Client: What surface does this nanobody cover on the Bacteroidota S23 ribosomal protein?

Target sequence: MQSFRDLNCWKEARVFRNLMFELSKSFPVEENYRLVDQLVRSSRGITAAIAEGHGRYHYQENIRYCRVARGSLEETLDHLITALDCRYIAQEQLENYEKHYNTILALLNGYISYLKKRKEN

Starting nanobody: EVQLVESGGGVVQPGGSLRLSCAASGFTLSSNTMYWYRQAAGIERELIASITSGGLKWYVDSVKGRFTISRDNSENTMYLQMNSLRAEDTGLYYCATPDRDNPVGNTVWGQGTLVTVSS

Co-folded model of the target and the binder:
């Protein structure tokens, strides 16, 4: 029986979530209830939405939550751009995080396509 | 075909060091996130380290500061440098990567290499 833990999009998002937590520790303390809070919440939202969708009975509900996960992924990239603009990270760091973002985005889109095909059957 | 082959396991005393290798064939290792998992007897595999295509490294707390993941793109090989080994590190070590052609979550696994830390 497949767990949400077996999904490649979840596995990659888990790594990304963990990296965002570690990155957030390097931000100034003034950001604890601002950018840190936002980054940690949005990145944790990616894996949580994938898991919640997997727990739904209907394929269409699962797709809906995967789209929520994709939205949280996009929001996390925006927070990383904010971190760049505030000079908390370097351009090279953003580029490396963005490569990982693109991997997760591709896996999420592939999973959504798979679910759409299964719904039609 | 896509394959991962681990090597470098062995028997070592507590406090010792080992370097594990994961040789990849059938794909360019640097284009994927690569994982190290460990499995102690009777326990599910545990993710212990990863390196993204962009070179970002992550470690589980129990190995942080002792283990270092790296890769050599010219040899298409990933490494895990394990220092200050403890009895708790004993287990079968696997490298893994996602099968990017399968959206549902297949993972390409190596066969594993055994590490024994014996006091």
């Amino acid at each position: 029986m497949q767990s949400f833990r077996d999904l490649n999009c979840w596995k990659e998002a888990r790594v990304f979530r963990n990296l965002m937590f570690e990155l957030s520790k390097s931000f100034p303390v003034e950001e604890n209830y601002r950018l840190v809070d936002q980054l940690v919440r949005s990145s944790r939202g990616i894996t949580a939405a994938i898991a919640e969708g997997h727990g739904r009975y209907h394929y269409q509900e699962n797709i809906r939550y995967c789209r929520v996960a994709r939205g949280s992924l996009e929001e996390t990239l925006d927070h990383l751009i904010t971190a760049l603009d505030c000079r908390y990270i370097a351009q090279e760091q953003l580029e490396n995080y963005e490569k990982h973002y693109n991997t997760i985005l591709a896996l999420l889109n592939g999973y959504i396509s798979y679910l759409k095909k299964r719904k039609e059957n | 075909e896509v394959q991962l082959v681990e090597s470098g396991g062995g028997v070592v005393q507590p406090g010792g060091s080992l370097r594990l290798s994961c040789a990849a064939s059938g794909f360019t290792l640097s284009s994927n996130t690569m994982y190290w998992y460990r499995q102690a007897a009777g326990i599910e595999r545990e993710l212990i380290a990863s390196i993204t295509s962009g070179g970002l490294k992550w470690y589980v707390d129990s190995v942080k500061g002792r283990f270092t993941i790296s890769r050599d793109n010219s040899e298409n090989t990933m490494y895990l440098q394990m220092n200050s080994l403890r009895a708790e590190d004993t287990g079968l070590y696997y490298c893994a990567t996602p099968d990017r052609d399968n959206p549902v979550g297949n993972t390409v696994w190596g066969q594993g290499t055994l590490v024994t830390v014996s006091s």

Consultant: A mostly helical face, with polar N8, K11 and E12 alongside hydrophobic V15, L19, L107 and Y114. Numbering runs sequentially along each chain, without an antibody scheme. All structures and effects on binding here are computed predictions, not measurements.

Client: The binder's S53, in CDR2, grazes target K99. What does S53Y do to the strength of the complex?

Consultant: It is predicted to weaken it. The tyrosine rests against target K99, so the contacts don't explain the loss. The starting nanobody remains the parent sequence, the one each new design is made from.

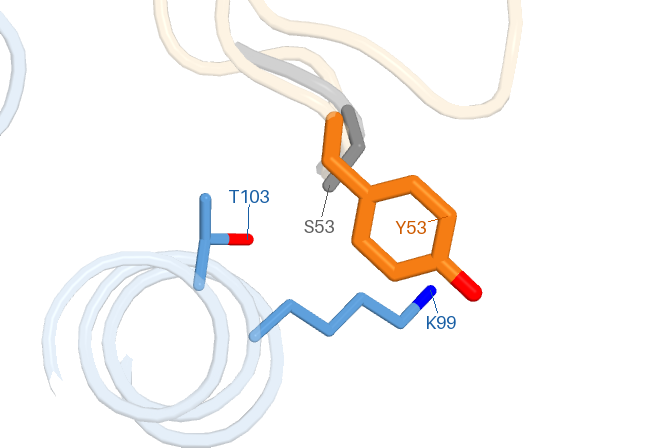
S53Y near target K99 and T103, with the old side chain gray, the new one orange and target residues blue. Only one of the repeated predictions is pictured each time, with dashes for its possible hydrogen bonds; the text counts only contacts that most of the models share.

Client: Binder S50 contacts target V15, L56 lies against target L19, N96 and Y97, and G105 skims target D6 and N8. Is binding preserved with S50D, L56K and G105Y?

Consultant: No, predicted binding is greatly reduced, and no reliable pose emerges. Placing charges against largely hydrophobic surface may be costly, but no substitution is isolated.

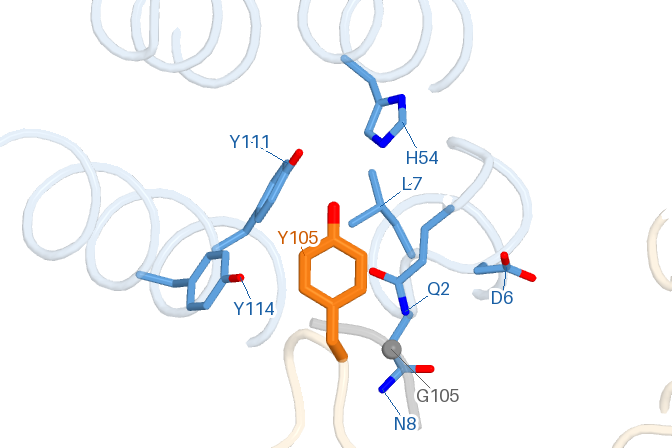
G105Y with target residues including D6, L7, N8 and Y114.

Client: Binder T33 hydrogen-bonds to target E12, S50 meets target V15, and R100 brushes target T103. Do T33R, S50D and R100K make a better or worse binder?

Consultant: A far worse one in the prediction, with no dependable placement. S50D is common to both triples, which casts suspicion on a carboxylate beside target V15 without proving it responsible.

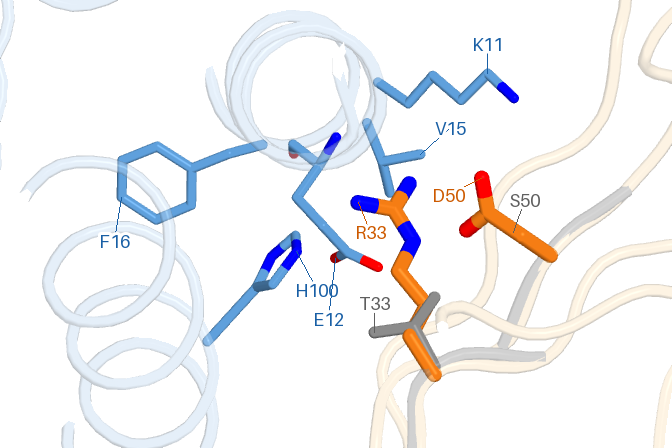
T33R and S50D overlaid on the parent's pose, near target K11, E12 and V15.

Client: Is R100Y alone an upgrade on that CDR3 arginine's light contact with target T103?

Consultant: Yes, a predicted upgrade. The tyrosine packs against target T103 and L107, although binder P103 loses contact with target G110. A ring probably suits this uncharged patch better than arginine does. R100Y enters the parent sequence.

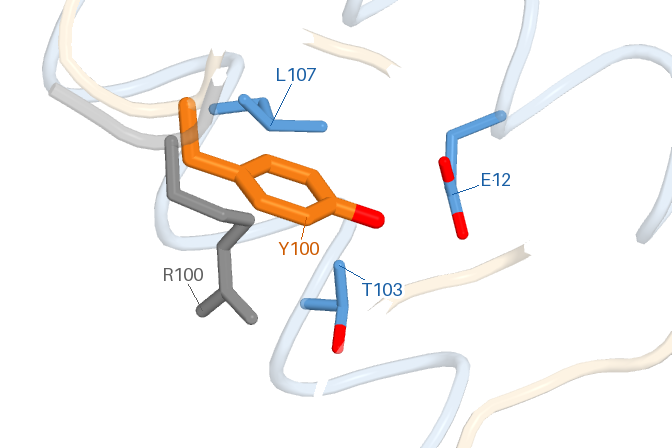
R100Y with target E12, T103 and L107.

Client: Beside that tyrosine, binder P98 rests on target N8, and D99 has a backbone hydrogen bond to it. Explain what P98S, D99Q and Y100L do to binding.

Consultant: They enhance modelled binding. S98 hydrogen-bonds to target K11, Q99 keeps the backbone bond, and L100 stays against target L107. Binder N102 adds a backbone bond to target N8, while binder T33 and S50 lose some packing. Replacing proline may let the loop settle more favorably, though the credit belongs to the set. All three join the parent sequence.

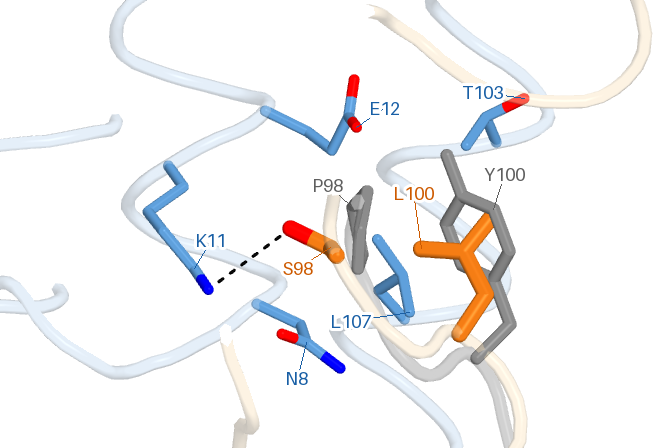
Y100L and P98S with target N8, K11, T103 and L107.

Client: Binder T52 sits against target H100, S98 bonds to target K11, and P103 now lies on target Y114. Are T52K, S98K and P103N deleterious together?

Consultant: Yes, severely so in the prediction, and the pose is too uncertain to read. Lysine at binder position 98 could repel target K11, but either other change may contribute.

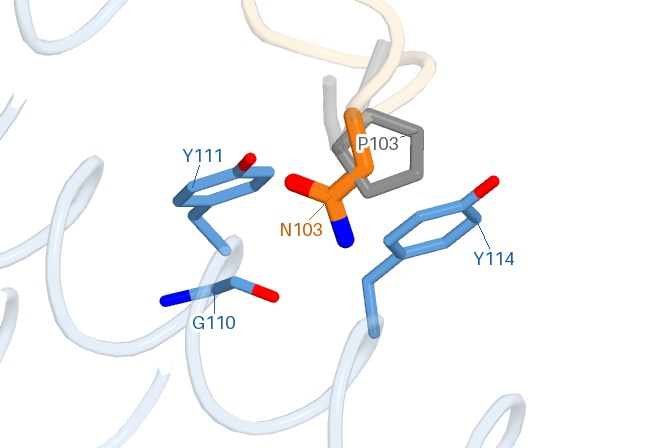
P103N overlaid on the parent's pose, near target G110, Y111 and Y114.

Client: In CDR1, Y35 covers target V15. What does Y35R do to the strength of the complex?

Consultant: It weakens the modelled complex. Arginine forms a salt bridge with target E12 and bonds to the backbone of target K11, but gives up the valine contact. Binder V104 also loses its hold on target N8 and Y114. The new polar contacts apparently don't repay those losses.

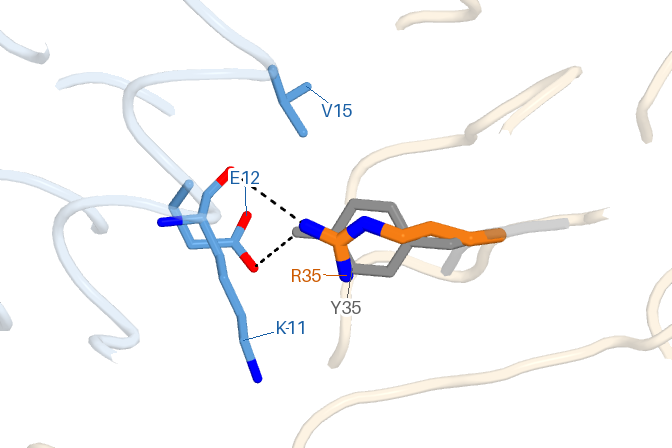
Y35R with target K11, E12 and V15.

Client: Binder S98 bonds to target K11 and L100 contacts target L107, while V104 touches target Y114 and pairs backbone to backbone with target N8. Is binding preserved with S98P, L100R and V104I?

Consultant: No, it is expected to fall sharply. Isoleucine still reaches target Y114, but the other three interactions disappear. P98 returns to target N8 and R100 to the edge of target T103. Undoing earlier gains plausibly contributes, so the isoleucine's own effect is unclear.

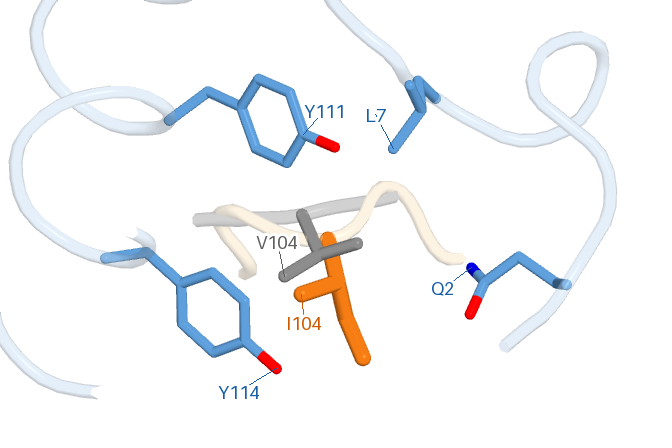
V104I with target Q2, L7, Y111 and Y114.

Client: Take that same valine, against target N8 and Y114. Does V104T alone make a better or worse binder?

Consultant: A much worse one, as computed. Threonine keeps the packing with target Y114 but loses the backbone bond to target N8. It is about valine's size, so the likely problem is a hydroxyl where a methyl fits better.

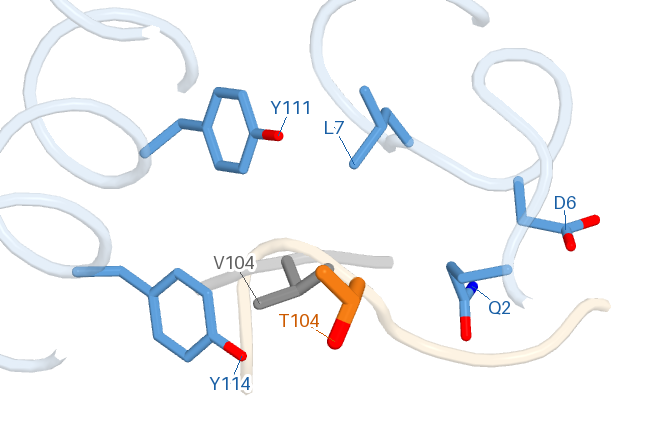
V104T with target L7, Y111 and Y114 among its neighbors.

Client: Binder G54 grazes target N96, W58 lies on target N18, and N102 has a backbone bond to target N8. Are G54S, W58Q and N102D an upgrade?

Consultant: No, a large predicted downgrade. S54 bonds to the backbone of target N96, Q58 to that of target N18, and D102 keeps its backbone bond. However, binder L47 and L100 come away from target R14 and L107. Losing that packing and the broad tryptophan ring may outweigh the added bonds.

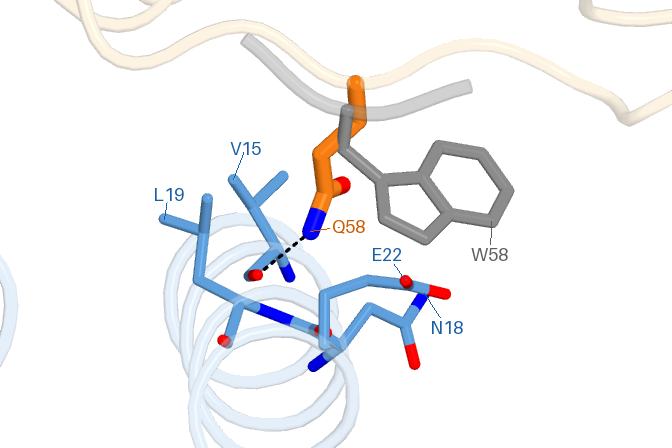
W58Q with target V15, N18, L19 and E22.

Client: Binder T33 bonds to target E12, S53 has no steady partner, and G105 skims target Q2, D6, L7 and N8. Explain what T33S, S53D and G105Y do to binding.

Consultant: They strongly impair predicted binding. S33 keeps its bond, D53 just reaches target K99, and Y105 packs against target Q2, D6 and L7. Binder S98 loses its bond to target K11, perhaps because the bulky ring shifts CDR3, though the three effects can't be separated.

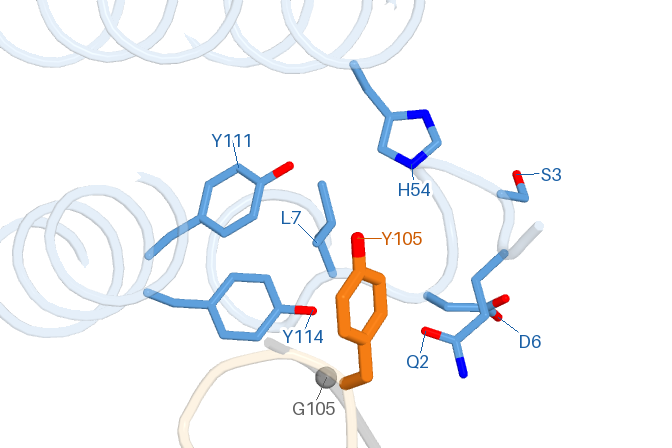
G105Y with target residues including Q2, S3, D6 and L7.

Client: Binder W58 and P103 rest on target N18 and Y114 respectively, and N106 makes a backbone bond to target N8. Are W58A, P103E and N106L deleterious?

Consultant: Yes, the predicted loss is large, with no trustworthy pose. Stripping away an aromatic ring and swapping a rigid proline for a charge could weaken two separate patches at once.

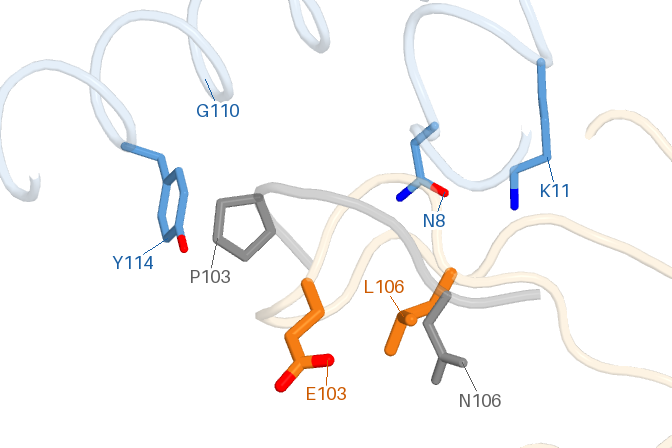
P103E and N106L overlaid on the parent's pose, near target N8, K11, G110 and Y114.

Client: With W58 on target N18, P103 on target Y114 and T107 hydrogen-bonded to target K11, what do W58S, P103L and T107E do to the complex?

Consultant: They are predicted to weaken it greatly. L103 contacts target N8, Y111 and Y114, but S58 and E107 only brush target L19 and K11. Binder L47 and L100 lose their packing and V104 its backbone bond, so the damage seems widely spread.

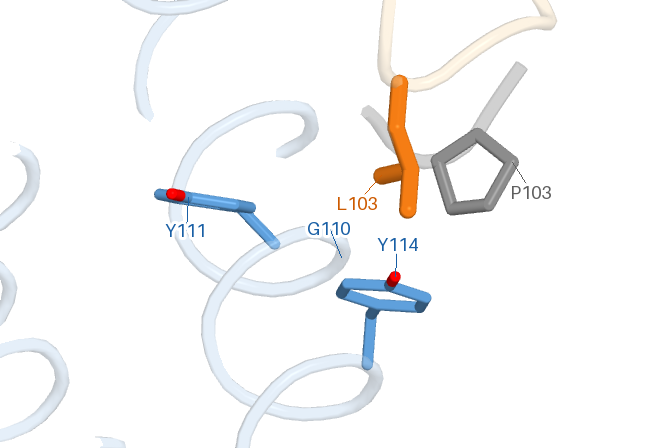
P103L with target G110, Y111 and Y114.

Client: Binder G105 lightly touches target Q2 and D6 through N8. Is binding preserved with G105N alone?

Consultant: No, computed binding drops steeply. Asparagine makes only glancing contacts with target D6, N8 and K11, and binder V104 loses its backbone bond to target N8. The loop may need glycine's small size or backbone freedom.

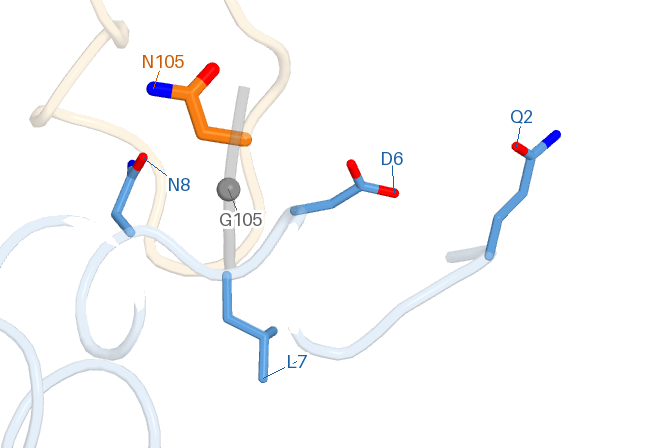
G105N with target Q2, D6, L7 and N8.

Client: Binder T107 hydrogen-bonds to target K11. Does T107E by itself make a better or worse binder?

Consultant: A far worse one, by prediction. Glutamate forms a salt bridge with that lysine, but the backbone pairing with target N8 shifts from binder V104 to P103, and binder L47 leaves target R14. The charge pair seems to come at the cost of the loop's fit.

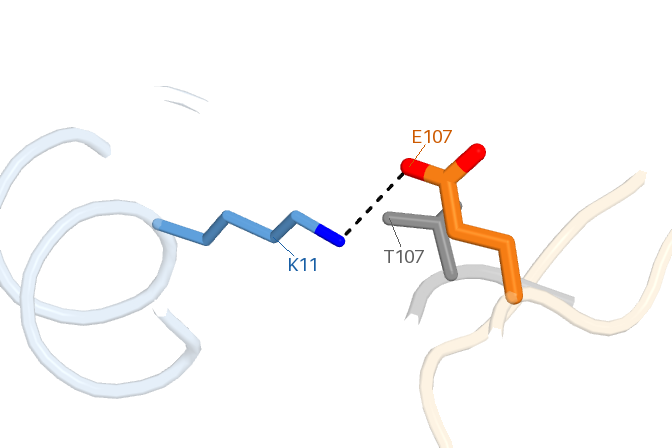
T107E beside target K11.

Client: Is the shorter T107D an upgrade on threonine's bond to target K11?

Consultant: No, a predicted downgrade, though a milder one than glutamate. The same salt bridge and rearrangement appear, and binder V104 also loses target Y114. Both acids suggest that neutral threonine supports the loop better.

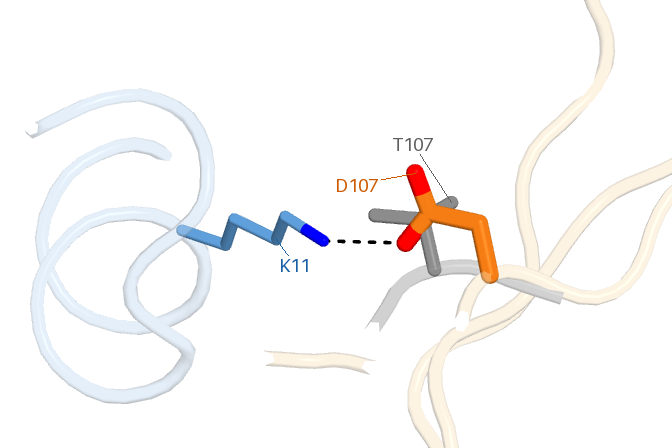
T107D beside target K11.

Client: Binder G54 hardly contacts target N96. Explain what G54S alone does to binding.

Consultant: It leaves predicted binding about unchanged, and isn't carried forward. Serine bonds to the backbone of target N96 and packs against target N96 and K99, perhaps merely replacing interactions with water. This points toward W58Q, N102D or the combination as the trouble in the earlier triple.

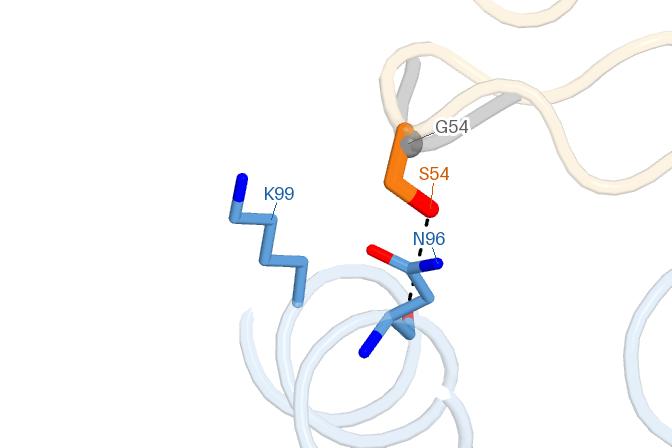
G54S with target N96 and K99.

Client: Which design is best overall?

Consultant: The one carrying P98S, D99Q and R100L relative to the start. It is predicted to bind far better, with a confidently modelled interface.

Its sequence: EVQLVESGGGVVQPGGSLRLSCAASGFTLSSNTMYWYRQAAGIERELIASITSGGLKWYVDSVKGRFTISRDNSENTMYLQMNSLRAEDTGLYYCATSQLDNPVGNTVWGQGTLVTVSS

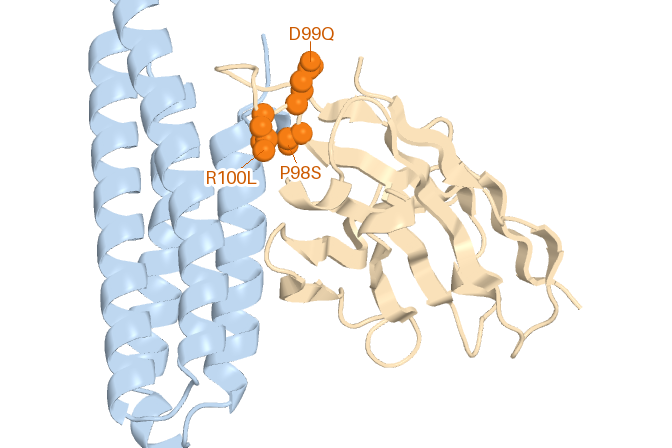
The whole final complex, target pale blue and binder pale orange, with the P98S, D99Q and R100L side chains as orange spheres.

Client: What does this target want from a binder?

Consultant: The predictions favor a CDR3 whose backbone grips target N8 through binder positions 99, 102, 104 and 106. Small hydroxyl side chains at 98 and 107 suit target K11, and a hydrophobic one at 100 suits target L107. Binder P103 and V104 cover target Y114, with glycine preferred at 105.

Elsewhere, the favored design keeps binder T33 bonded to target E12, aromatic Y35 and W58 on target V15 and N18, and L56 against target L19 and Y97. Framework L47 packs against target R14, and K64 pairs with target E22.

The predictions argue against tyrosine at binder position 53, arginine at 35, threonine at 104, added bulk at 105 and acids at 107. A new salt bridge or hydrogen bond is not expected to help here if it displaces existing packing or the loop's backbone bonds.